Student: The target is small ribosomal subunit protein bS6 from Phytoplasma. Its site mixes greasy side chains with charged ones and polar backbone, so how can a binder cover the former without stranding the latter away from water?

The target sequence: MKEYELMYIIKPNISLEKAQEIVENLNKNFLKNKDINYFEEITSTPVELKELAYPIKKFKQGYYVQSTIKADNTFVEKFNQLMKITEEIIRFLIIKK

The starting minibinder, 87 residues long: NPNEINPGELMDAVFETVYLLMPDLDFRAGGSLERDPDTGIQTFILEIWYADGDPNEIAKKLTFKAKTFTDLVAEMRKKIKELEAAQ

Modelled complex:
């Protein structure tokens, strides 16, 4: 079991409600694969629209989400795969503590 | 505490560096940092997905791996020089 900090940014041209739905669905997907990933809990900061330090694809803002999760050592690949297939995500980072 | 990295600050630093080095690209980027809490050994991995303006092209991917942020930036600069020289 290792602790991970996750950070990702959702494109700003959707509503806050849609951004919150994306976060909820991602959290469900982080929890869904019990046979591959063991974890105890996920804690996420409130979804918040913020200015980007530098533009991404002409976007100057984005919805910042930071989460903490405890999972086994396969979670980094799972997180990266989910981020890559979720088109609304424009940036992401995972830190193994 | 130097062992507690703020993910937002790290993300901004990585993506600022990518923007400064490759300012003309539309890109998505994701990274990971692994740190052993007992030894302090860390590994940065950065992947960048981008289109280079070719309308028939699938997204290109660059991958960088380094033990420090400074070394990561050095690897990125080296790759950009190689791409420019290959023209």
């Amino acid at each position: 079991m290792k602790e991970y900090e996750l950070m990702y940014i959702i494109k700003p041209n959707i509503s806050l409600e849609k951004a919150q739905e994306i976060v909820e669905n991602l959290n469900k997907n982080f929890l869904k694969n019990k046979d591959i990933n063991y974890f105890e809990e996920i804690t996420s900061t409130p979804v918040e629209l913020k200015e980007l330090a530098y533009p991404i694809k002409k976007f100057k803002q984005g919805y910042y989400v930071q989460s903490t999760i405890k999972a086994d050592n396969t979670f980094v690949e799972k997180f990266n795969q989910l981020m890559k297939i979720t088109e609304e995500i424009i940036r992401f980072l995972i830190i193994k503590k | 505490n130097p062992n507690e990295i703020n993910p937002g600050e790290l993300m901004d630093a990585v993506f600022e560096t990518v923007y400064l080095l490759m300012p003309d690209l539309d890109f998505r980027a994701g990274g990971s940092l692994e740190r052993d809490p007992d030894t302090g050994i860390q590994t940065f991995i950065l992947e960048i997905w981008y289109a280079d303006g070719d309308p028939n092209e699938i997204a290109k991917k660059l991958t960088f791996k380094a033990k420090t942020f400074t070394d990561l930036v050095a690897e990125m600069r080296k790759k950009i020089k190689e791409l420019e020289a290959a023209q």

Tutor: Polar groups that lose water generally need new partners, so watch for those. Every structure and binding verdict here is computed, not measured. Each candidate is compared with the parent sequence, the best design so far, and its substitutions carry forward only if it replaces that parent.

Student: Is I5V+M11N+E16S+D26M an improvement or a regression? Binder Met11 and Glu16 sit in the first helix, the others in loops, all without reliable contacts to inspect.

Tutor: A predicted regression. Neither design can be placed confidently on the target, so contacts cannot explain it.

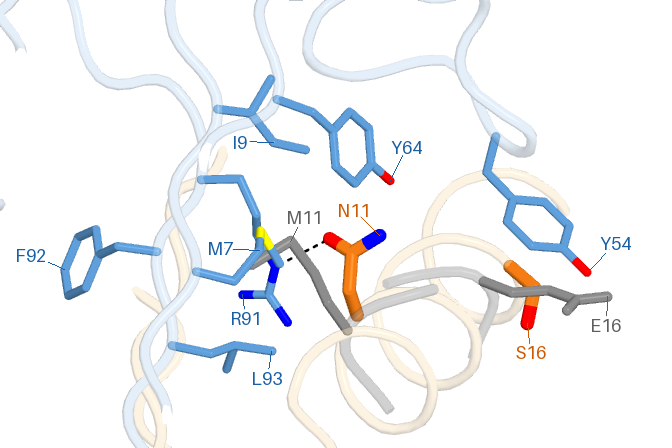
M11N+E16S, with old side chains gray, new ones orange, and target residues including Met7, Ile9 and Tyr54 blue. The close-ups each come from a single predicted structure, whose polar contacts are dashed; the text counts only contacts that most of the models share.

Student: Does P7A+E16Q+L25E+F27M strengthen, weaken or preserve binding? It changes the first helix, a loop and the first strand of that unplaced parent.

Tutor: Strengthens it greatly, by this estimate, and it becomes the parent sequence. A defined pose appears: binder Ala7 packs against target Glu5 and Ile95, its backbone hydrogen bonding to that glutamate. Binder Gln16 meets target Tyr54, binder Glu25 grazes target Lys57, and binder Met27's backbone bonds to target Arg91. Removing proline may help the helix, but no substitution is isolated.

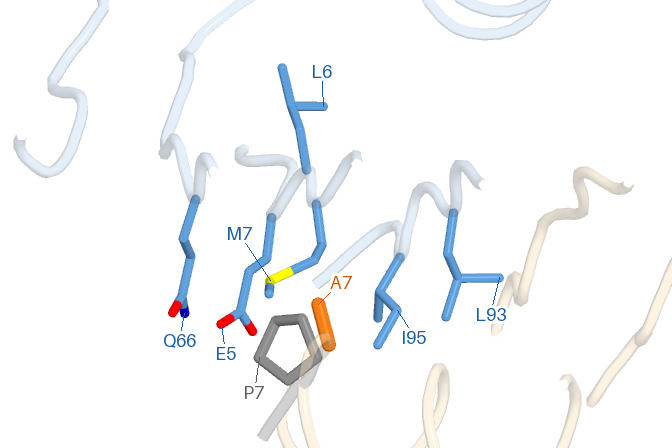
P7A near target Glu5, Met7 and Ile95.

Student: Would F15L be a gain or a loss? This helix phenylalanine touches target Tyr54, Arg91 and Phe92.

Tutor: A predicted gain, carried forward. Leucine keeps target Tyr54 and Arg91 and trades Phe92 for Ile9 and Ile56. Its smaller, branched shape probably fits this hydrophobic patch better.

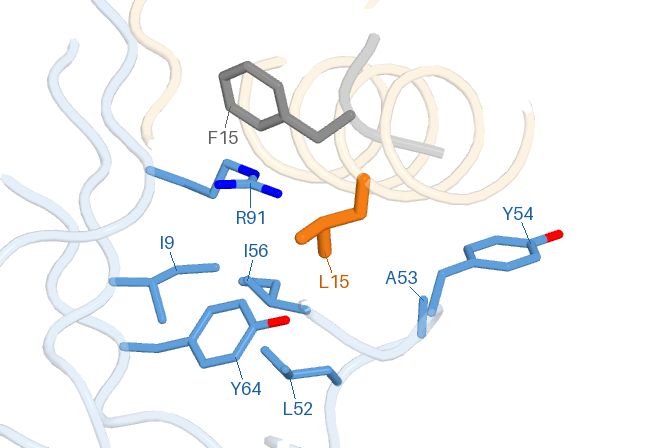
F15L among target Ile9, Tyr54, Ile56 and Arg91.

Student: Does L10S+M27D+P55K weaken or strengthen the grip? The helix leucine touches target Leu93 and Ile95, the strand methionine bonds to target Arg91, and the loop proline rests against target Lys84.

Tutor: Weakens it sharply in the model, and the pose shifts. Aspartate keeps the backbone bond and lysine forms a salt bridge with target Glu87, but serine holds no lasting contact. Lost hydrophobic cover may contribute.

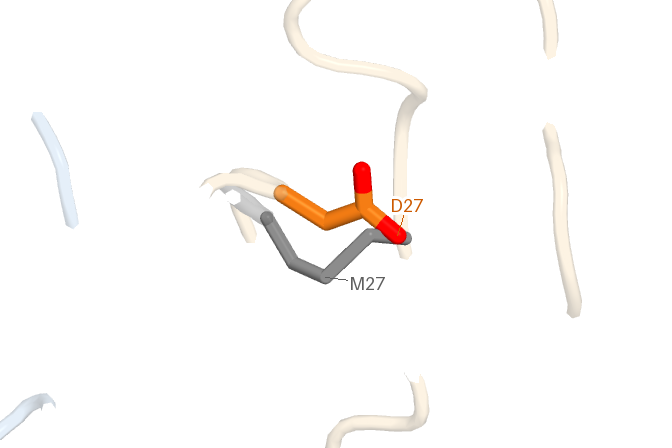
M27D, with no target residue near enough to draw.

Student: Is S32I a help or a hindrance? This first-strand serine only brushes target Ile94.

Tutor: A large predicted hindrance. Isoleucine packs against target Val76 and Ile94, but binder Glu47 loses its salt bridge to target Lys84, and binder Glu34 leaves target Lys96. Those losses may outweigh the packing in this parent.

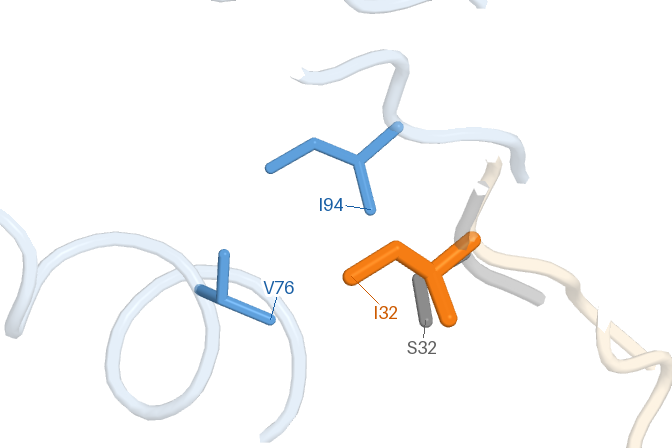
S32I beside target Val76 and Ile94.

Student: Is L10F+E25P+P55E an improvement or a regression? The leucine covers target Leu93 and Ile95, the glutamate grazes target Lys57, and the proline meets target Lys84.

Tutor: A severe predicted regression, with no dependable pose from which to read a cause.

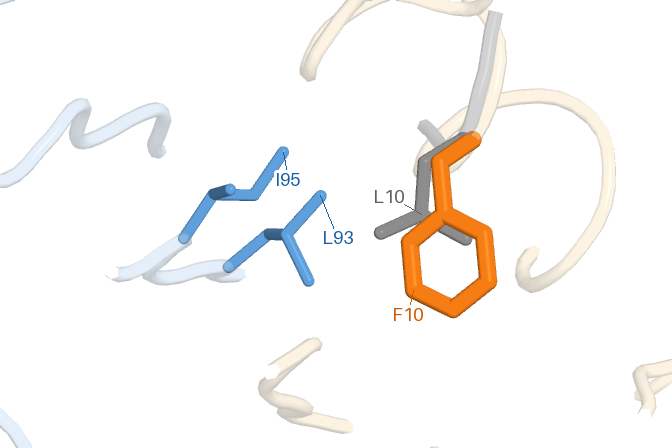
L10F with target Leu93 and Ile95.

Student: What is your estimate for G30N? This first-strand glycine hardly reaches target Phe92.

Tutor: It weakens predicted binding greatly. Asparagine packs against that ring, but binder Ala29 loses its backbone bond to target Ile90 and its contact with target Arg91. In this parent, the added side chain may disturb strand pairing.

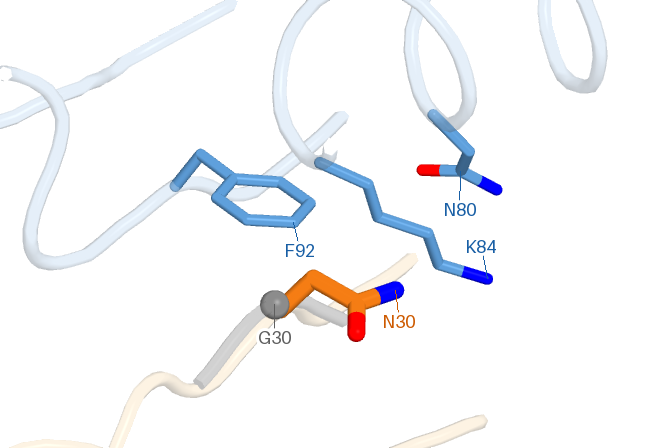
G30N near target Asn80, Lys84 and Phe92.

Student: Would E25Q+R28M+S32E+K61R be a gain or a loss? Binder Arg28, in the first strand, hydrogen bonds to the backbone of target Met83, Lys84, Thr86 and Ile89. The glutamate and serine skim target Lys57 and Ile94, and the third-strand lysine lies near target Lys84.

Tutor: A predicted loss. Glutamine still skims, the new glutamate meets target Val76 and Ile94, and binder Arg61 has no steady partner. Methionine packs against target Met83, Lys84, Ile89 and Phe92 but cannot donate arginine's hydrogen bonds, a plausible cost.

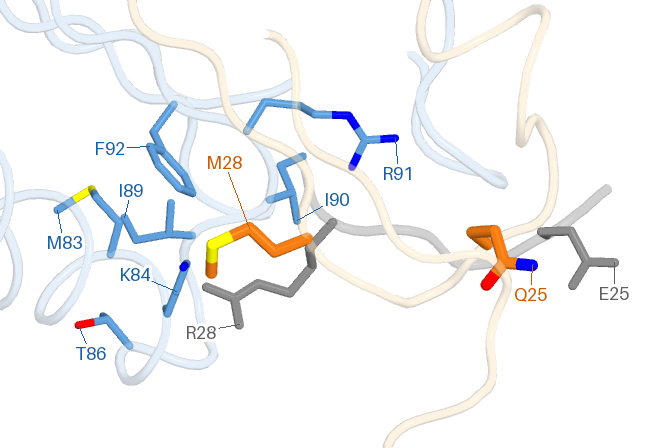
R28M+E25Q with target Met83, Lys84, Thr86 and Ile89.

Student: How does L10Q+M27V+R28H+A29L affect the grip? Besides the leucine, methionine and arginine contacts just discussed, it involves binder Ala29, whose backbone pairs with target Ile90 and Phe92.

Tutor: The modelled grip is far weaker, and the placement becomes uncertain. Helix packing and strand bonding may both suffer.

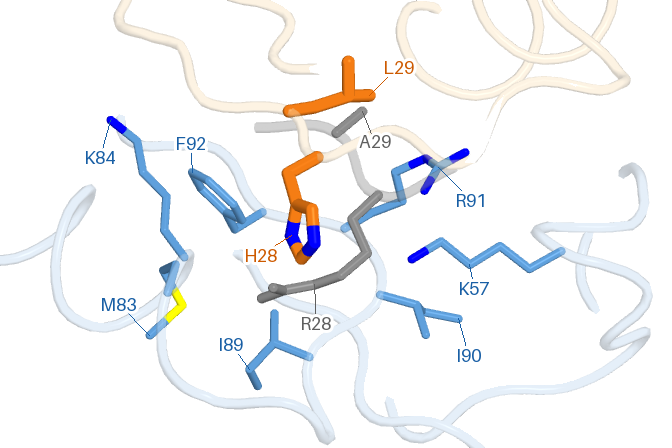
R28H+A29L near target Met83, Lys84, Ile90 and Phe92.

Student: What is the verdict on G30N+S32I+E57I? The glycine and serine lightly touch target Phe92 and Ile94, while the loop glutamate has no steady target contact.

Tutor: A predicted help, and the new parent sequence. Asparagine packs against target Phe92 and now hydrogen bonds to target Asn80, while binder Ile32 covers target Val76 and Ile94. Binder Ile57 stays off the interface. Each strand substitution fares badly alone, but here the strand pairing and salt bridge survive. They may accommodate each other, or E57I may act indirectly.

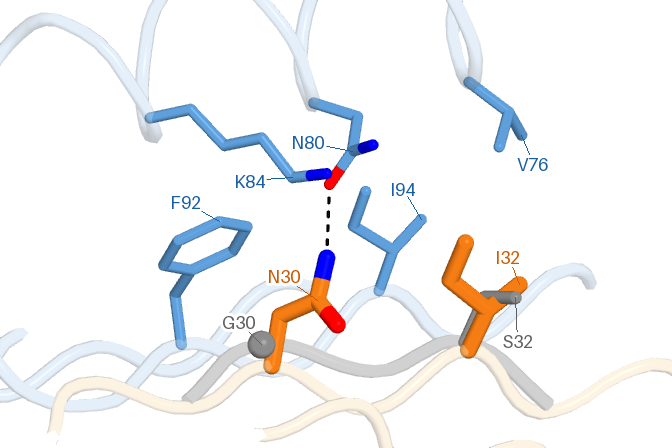
G30N+S32I with target Val76, Asn80, Phe92 and Ile94.

Student: Is L46T an improvement or a regression? This second-strand leucine makes no lasting target contact.

Tutor: A large predicted regression. Threonine makes none either, yet contacts with target Met7, Ala53 and Arg91 drop away along the binder's helix. The effect is presumably indirect.

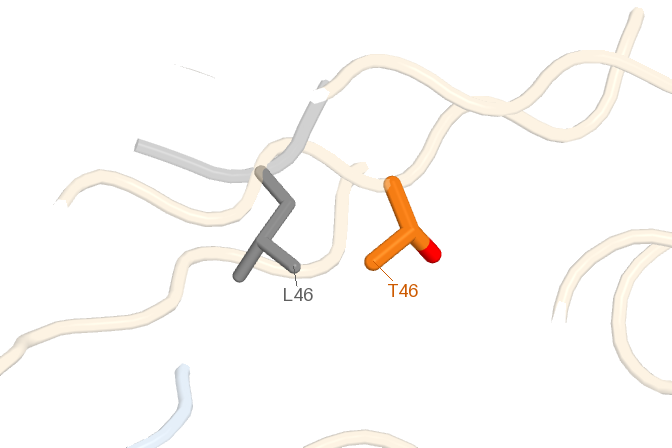
L46T, with the old binder laid onto the new pose and no target residue close enough to draw.

Student: Does L10I+L15F+R28K+A29M strengthen, weaken or preserve binding? Binder Leu10 covers target Leu93 and Ile95, binder Leu15 fills the patch around target Ile56, and the arginine and alanine bond to target backbone.

Tutor: Weakens it greatly, by this estimate. Isoleucine loses target Ile95, phenylalanine loses target Ile56, and methionine loses the pairing with target Ile90. Lysine bonds only to target Thr86 and Ile89, perhaps because its amine spans less than arginine's broad guanidinium. Even similar side chains can shed contacts.

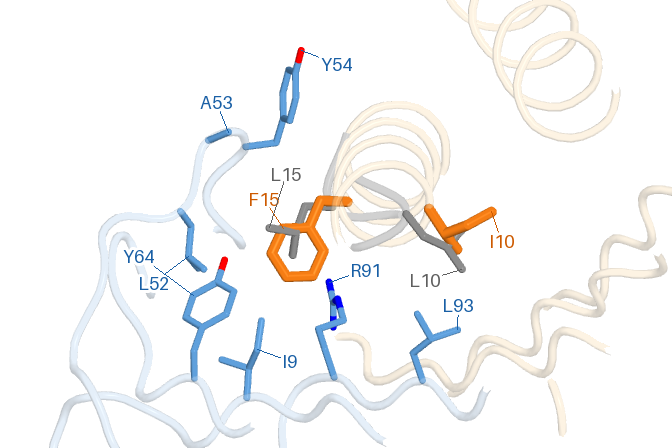
L15F+L10I among target Ile9, Tyr54, Arg91 and Leu93.

Student: Would A7E+L10R+L33Q+P55S be a gain or a loss? The helix residues touch target Met7, Leu93 and Ile95, and the proline holds target Lys84. Binder Leu33, in the first strand, pairs with target Ile94 and Lys96 and packs against target Ile95.

Tutor: A heavy predicted loss, leaving no trustworthy pose. Charged and polar groups probably suit these largely greasy contacts poorly.

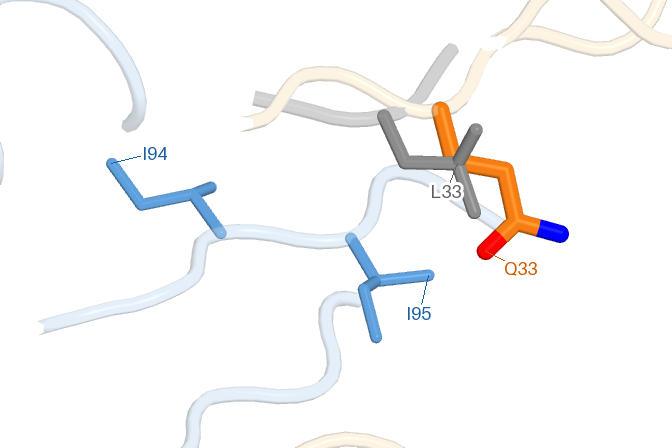
L33Q laid onto the earlier pose, beside target Ile94 and Ile95.

Student: Does Q16N+D26R+L33F+F44Y loosen or tighten the grip? The glutamine bonds to target Tyr54, the loop aspartate meets target Lys57, the leucine covers target Ile95, and the second-strand phenylalanine touches target Leu93.

Tutor: Loosens it greatly in the prediction, with no clear placement. Charge repulsion or crowding is conceivable, but there are no contacts to check.

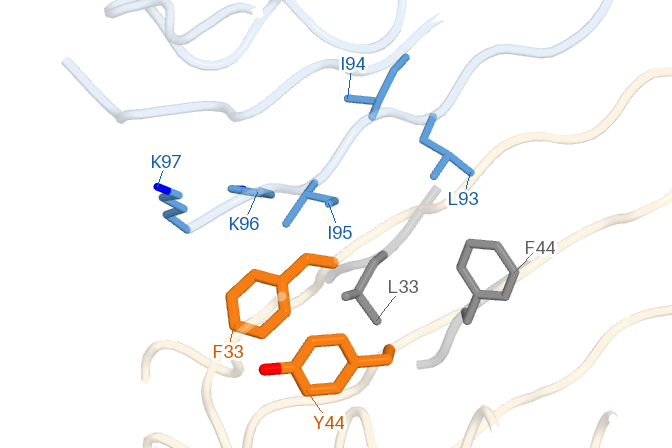
L33F+F44Y laid onto the earlier pose, near target Leu93, Ile95 and Lys96.

Student: Is E25A+R28Y+I32Y a help or a hindrance? The glutamate grazes target Lys57, the arginine bonds to backbone around target Thr86, and the isoleucine covers target Val76 and Ile94.

Tutor: A major predicted hindrance, with a shifted pose. Alanine's backbone bonds to target Arg91, but binder Tyr28 merely packs against target Phe92, and binder Tyr32 scarcely reaches target Lys96. The rings seem unable to reproduce the old bonding and fit.

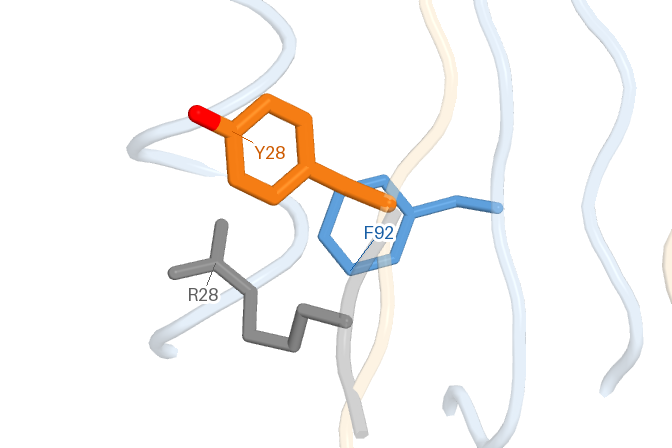
R28Y beside target Phe92, with the old binder laid onto the new pose.

Student: Is K60E an improvement or a regression? This third-strand lysine has no steady target partner.

Tutor: Neither; it is predicted to perform about on par, so the parent sequence stays. Glutamate also lacks a partner, which may explain why reversing the charge matters little.

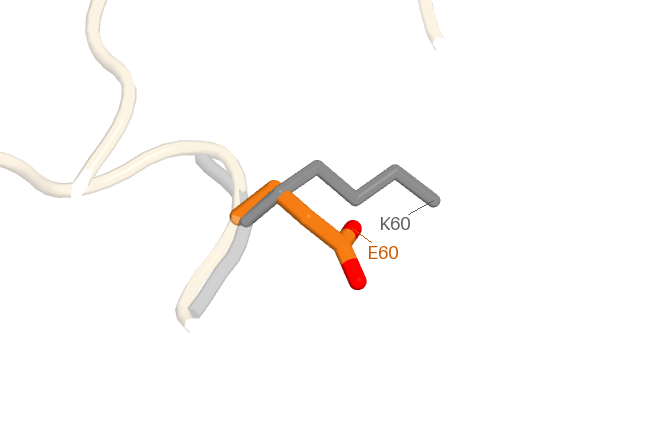
K60E, with no target residue within drawing range.

Student: What is your estimate for A13L+M22F+L46T+T70S? These lie in the first helix, a loop, the second strand and the second helix, none consistently touching the target.

Tutor: It strengthens predicted binding and becomes the parent sequence. The new residues also stay off the target, so contacts do not explain it. Since L46T alone is costly, its companions may compensate within the binder's fold.

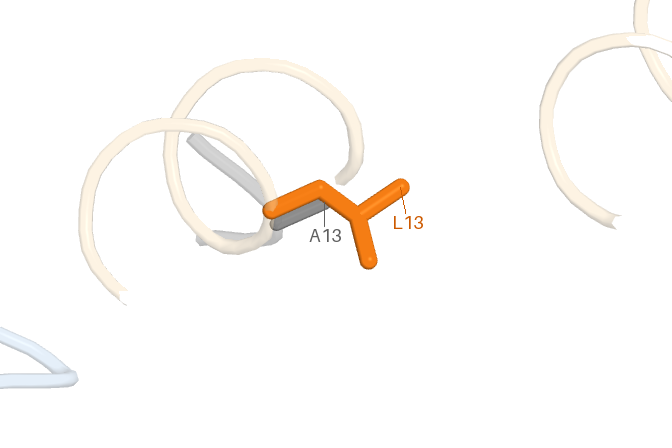
A13L, with no target residue close enough to show.

Student: Would A7P+L13A+L15F+I32K be a gain or a loss? Binder Ala7 skims the surface around target Met7, binder Leu13 has no steady contact, binder Leu15 meets target Ile9, Tyr54, Ile56 and Arg91, and binder Ile32 covers target Val76 and Ile94.

Tutor: A large predicted loss. Proline packs against target Glu5 and Met7, and alanine stays clear. Phenylalanine loses target Ile9, while lysine only brushes target Lys96. Poorer hydrophobic fit is a likely contributor.

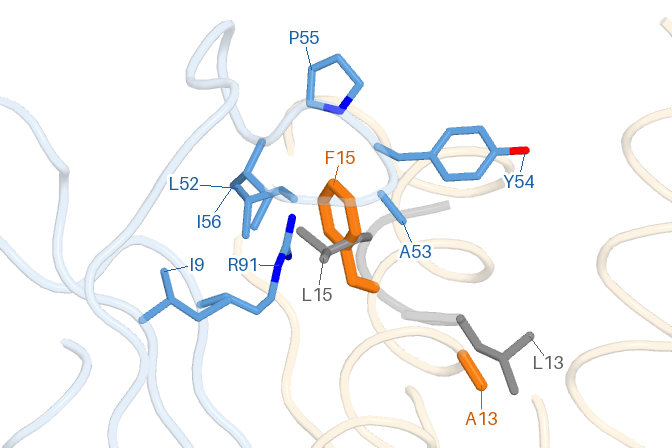
L15F+L13A with target Ile9, Tyr54, Ile56 and Arg91.

Student: Does L10A+Y19R+M27L+G31F weaken or strengthen the grip? In the helix, the leucine touches target Ile95 and the tyrosine target Tyr54 and Pro55. In the strand, the methionine bonds to target Arg91 and the glycine pairs with target Phe92 and Ile94.

Tutor: Weakens it severely in the model, and no reliable pose emerges. A ring replacing glycine could obstruct pairing, though lost helix packing could matter too.

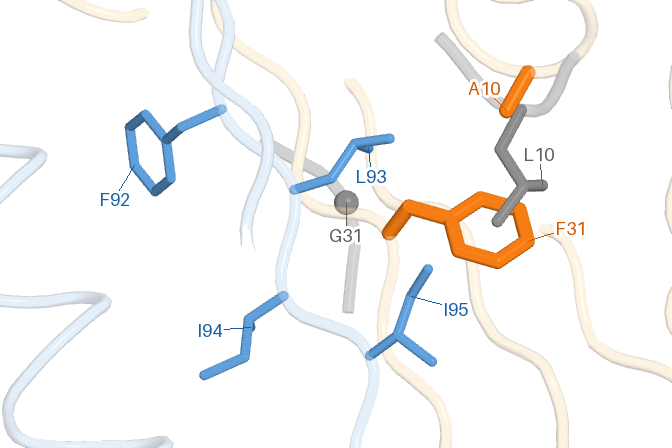
G31F+L10A laid onto the earlier pose, with target Phe92, Leu93, Ile94 and Ile95.

Student: Which design comes out best overall?

Tutor: The one carrying P7A+A13L+F15L+E16Q+M22F+L25E+F27M+G30N+S32I+L46T+E57I+T70S. Its modelled interface is confident, and its predicted binding is far better than the start's.

Its sequence: NPNEINAGELMDLVLQTVYLLFPDEDMRANGILERDPDTGIQTFITEIWYADGDPNIIAKKLTFKAKTFSDLVAEMRKKIKELEAAQ

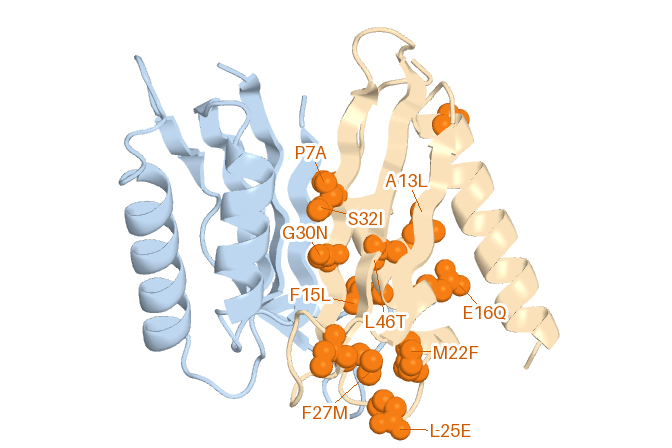
The final complex, with the target pale blue, the binder pale orange, and side chains differing from the start as orange spheres.

Student: So what does this target want from a binder?

Tutor: The predictions favor a paired strand beside a hydrophobic helix face. Binder Ala29, Gly31 and Leu33 pair with the target backbone from Ile90 to Lys96. Between them, binder Asn30 bonds to target Asn80 and binder Ile32 covers target Val76 and Ile94, though these substitutions are favored only together and alongside E57I. Arginine appears to suit binder position 28, donating hydrogen bonds to the backbone of target Met83, Lys84, Thr86 and Ile89. Binder Glu47, Trp49 and Pro55 surround target Lys84 with opposite charge and packing.

On the helix, the clearest preference is leucine over phenylalanine at position 15. Binder Leu10 and Met11 cover target Met7, Ile9, Leu93 and Ile95, while binder Gln16 and Tyr19 engage target Tyr54.

The predictions argue against replacing binder Leu10 or Arg28, crowding binder Ala29 or Gly31, and putting charge at binder position 32, although that evidence comes from combined substitutions. They also favor judging each substitution in context, even away from the interface.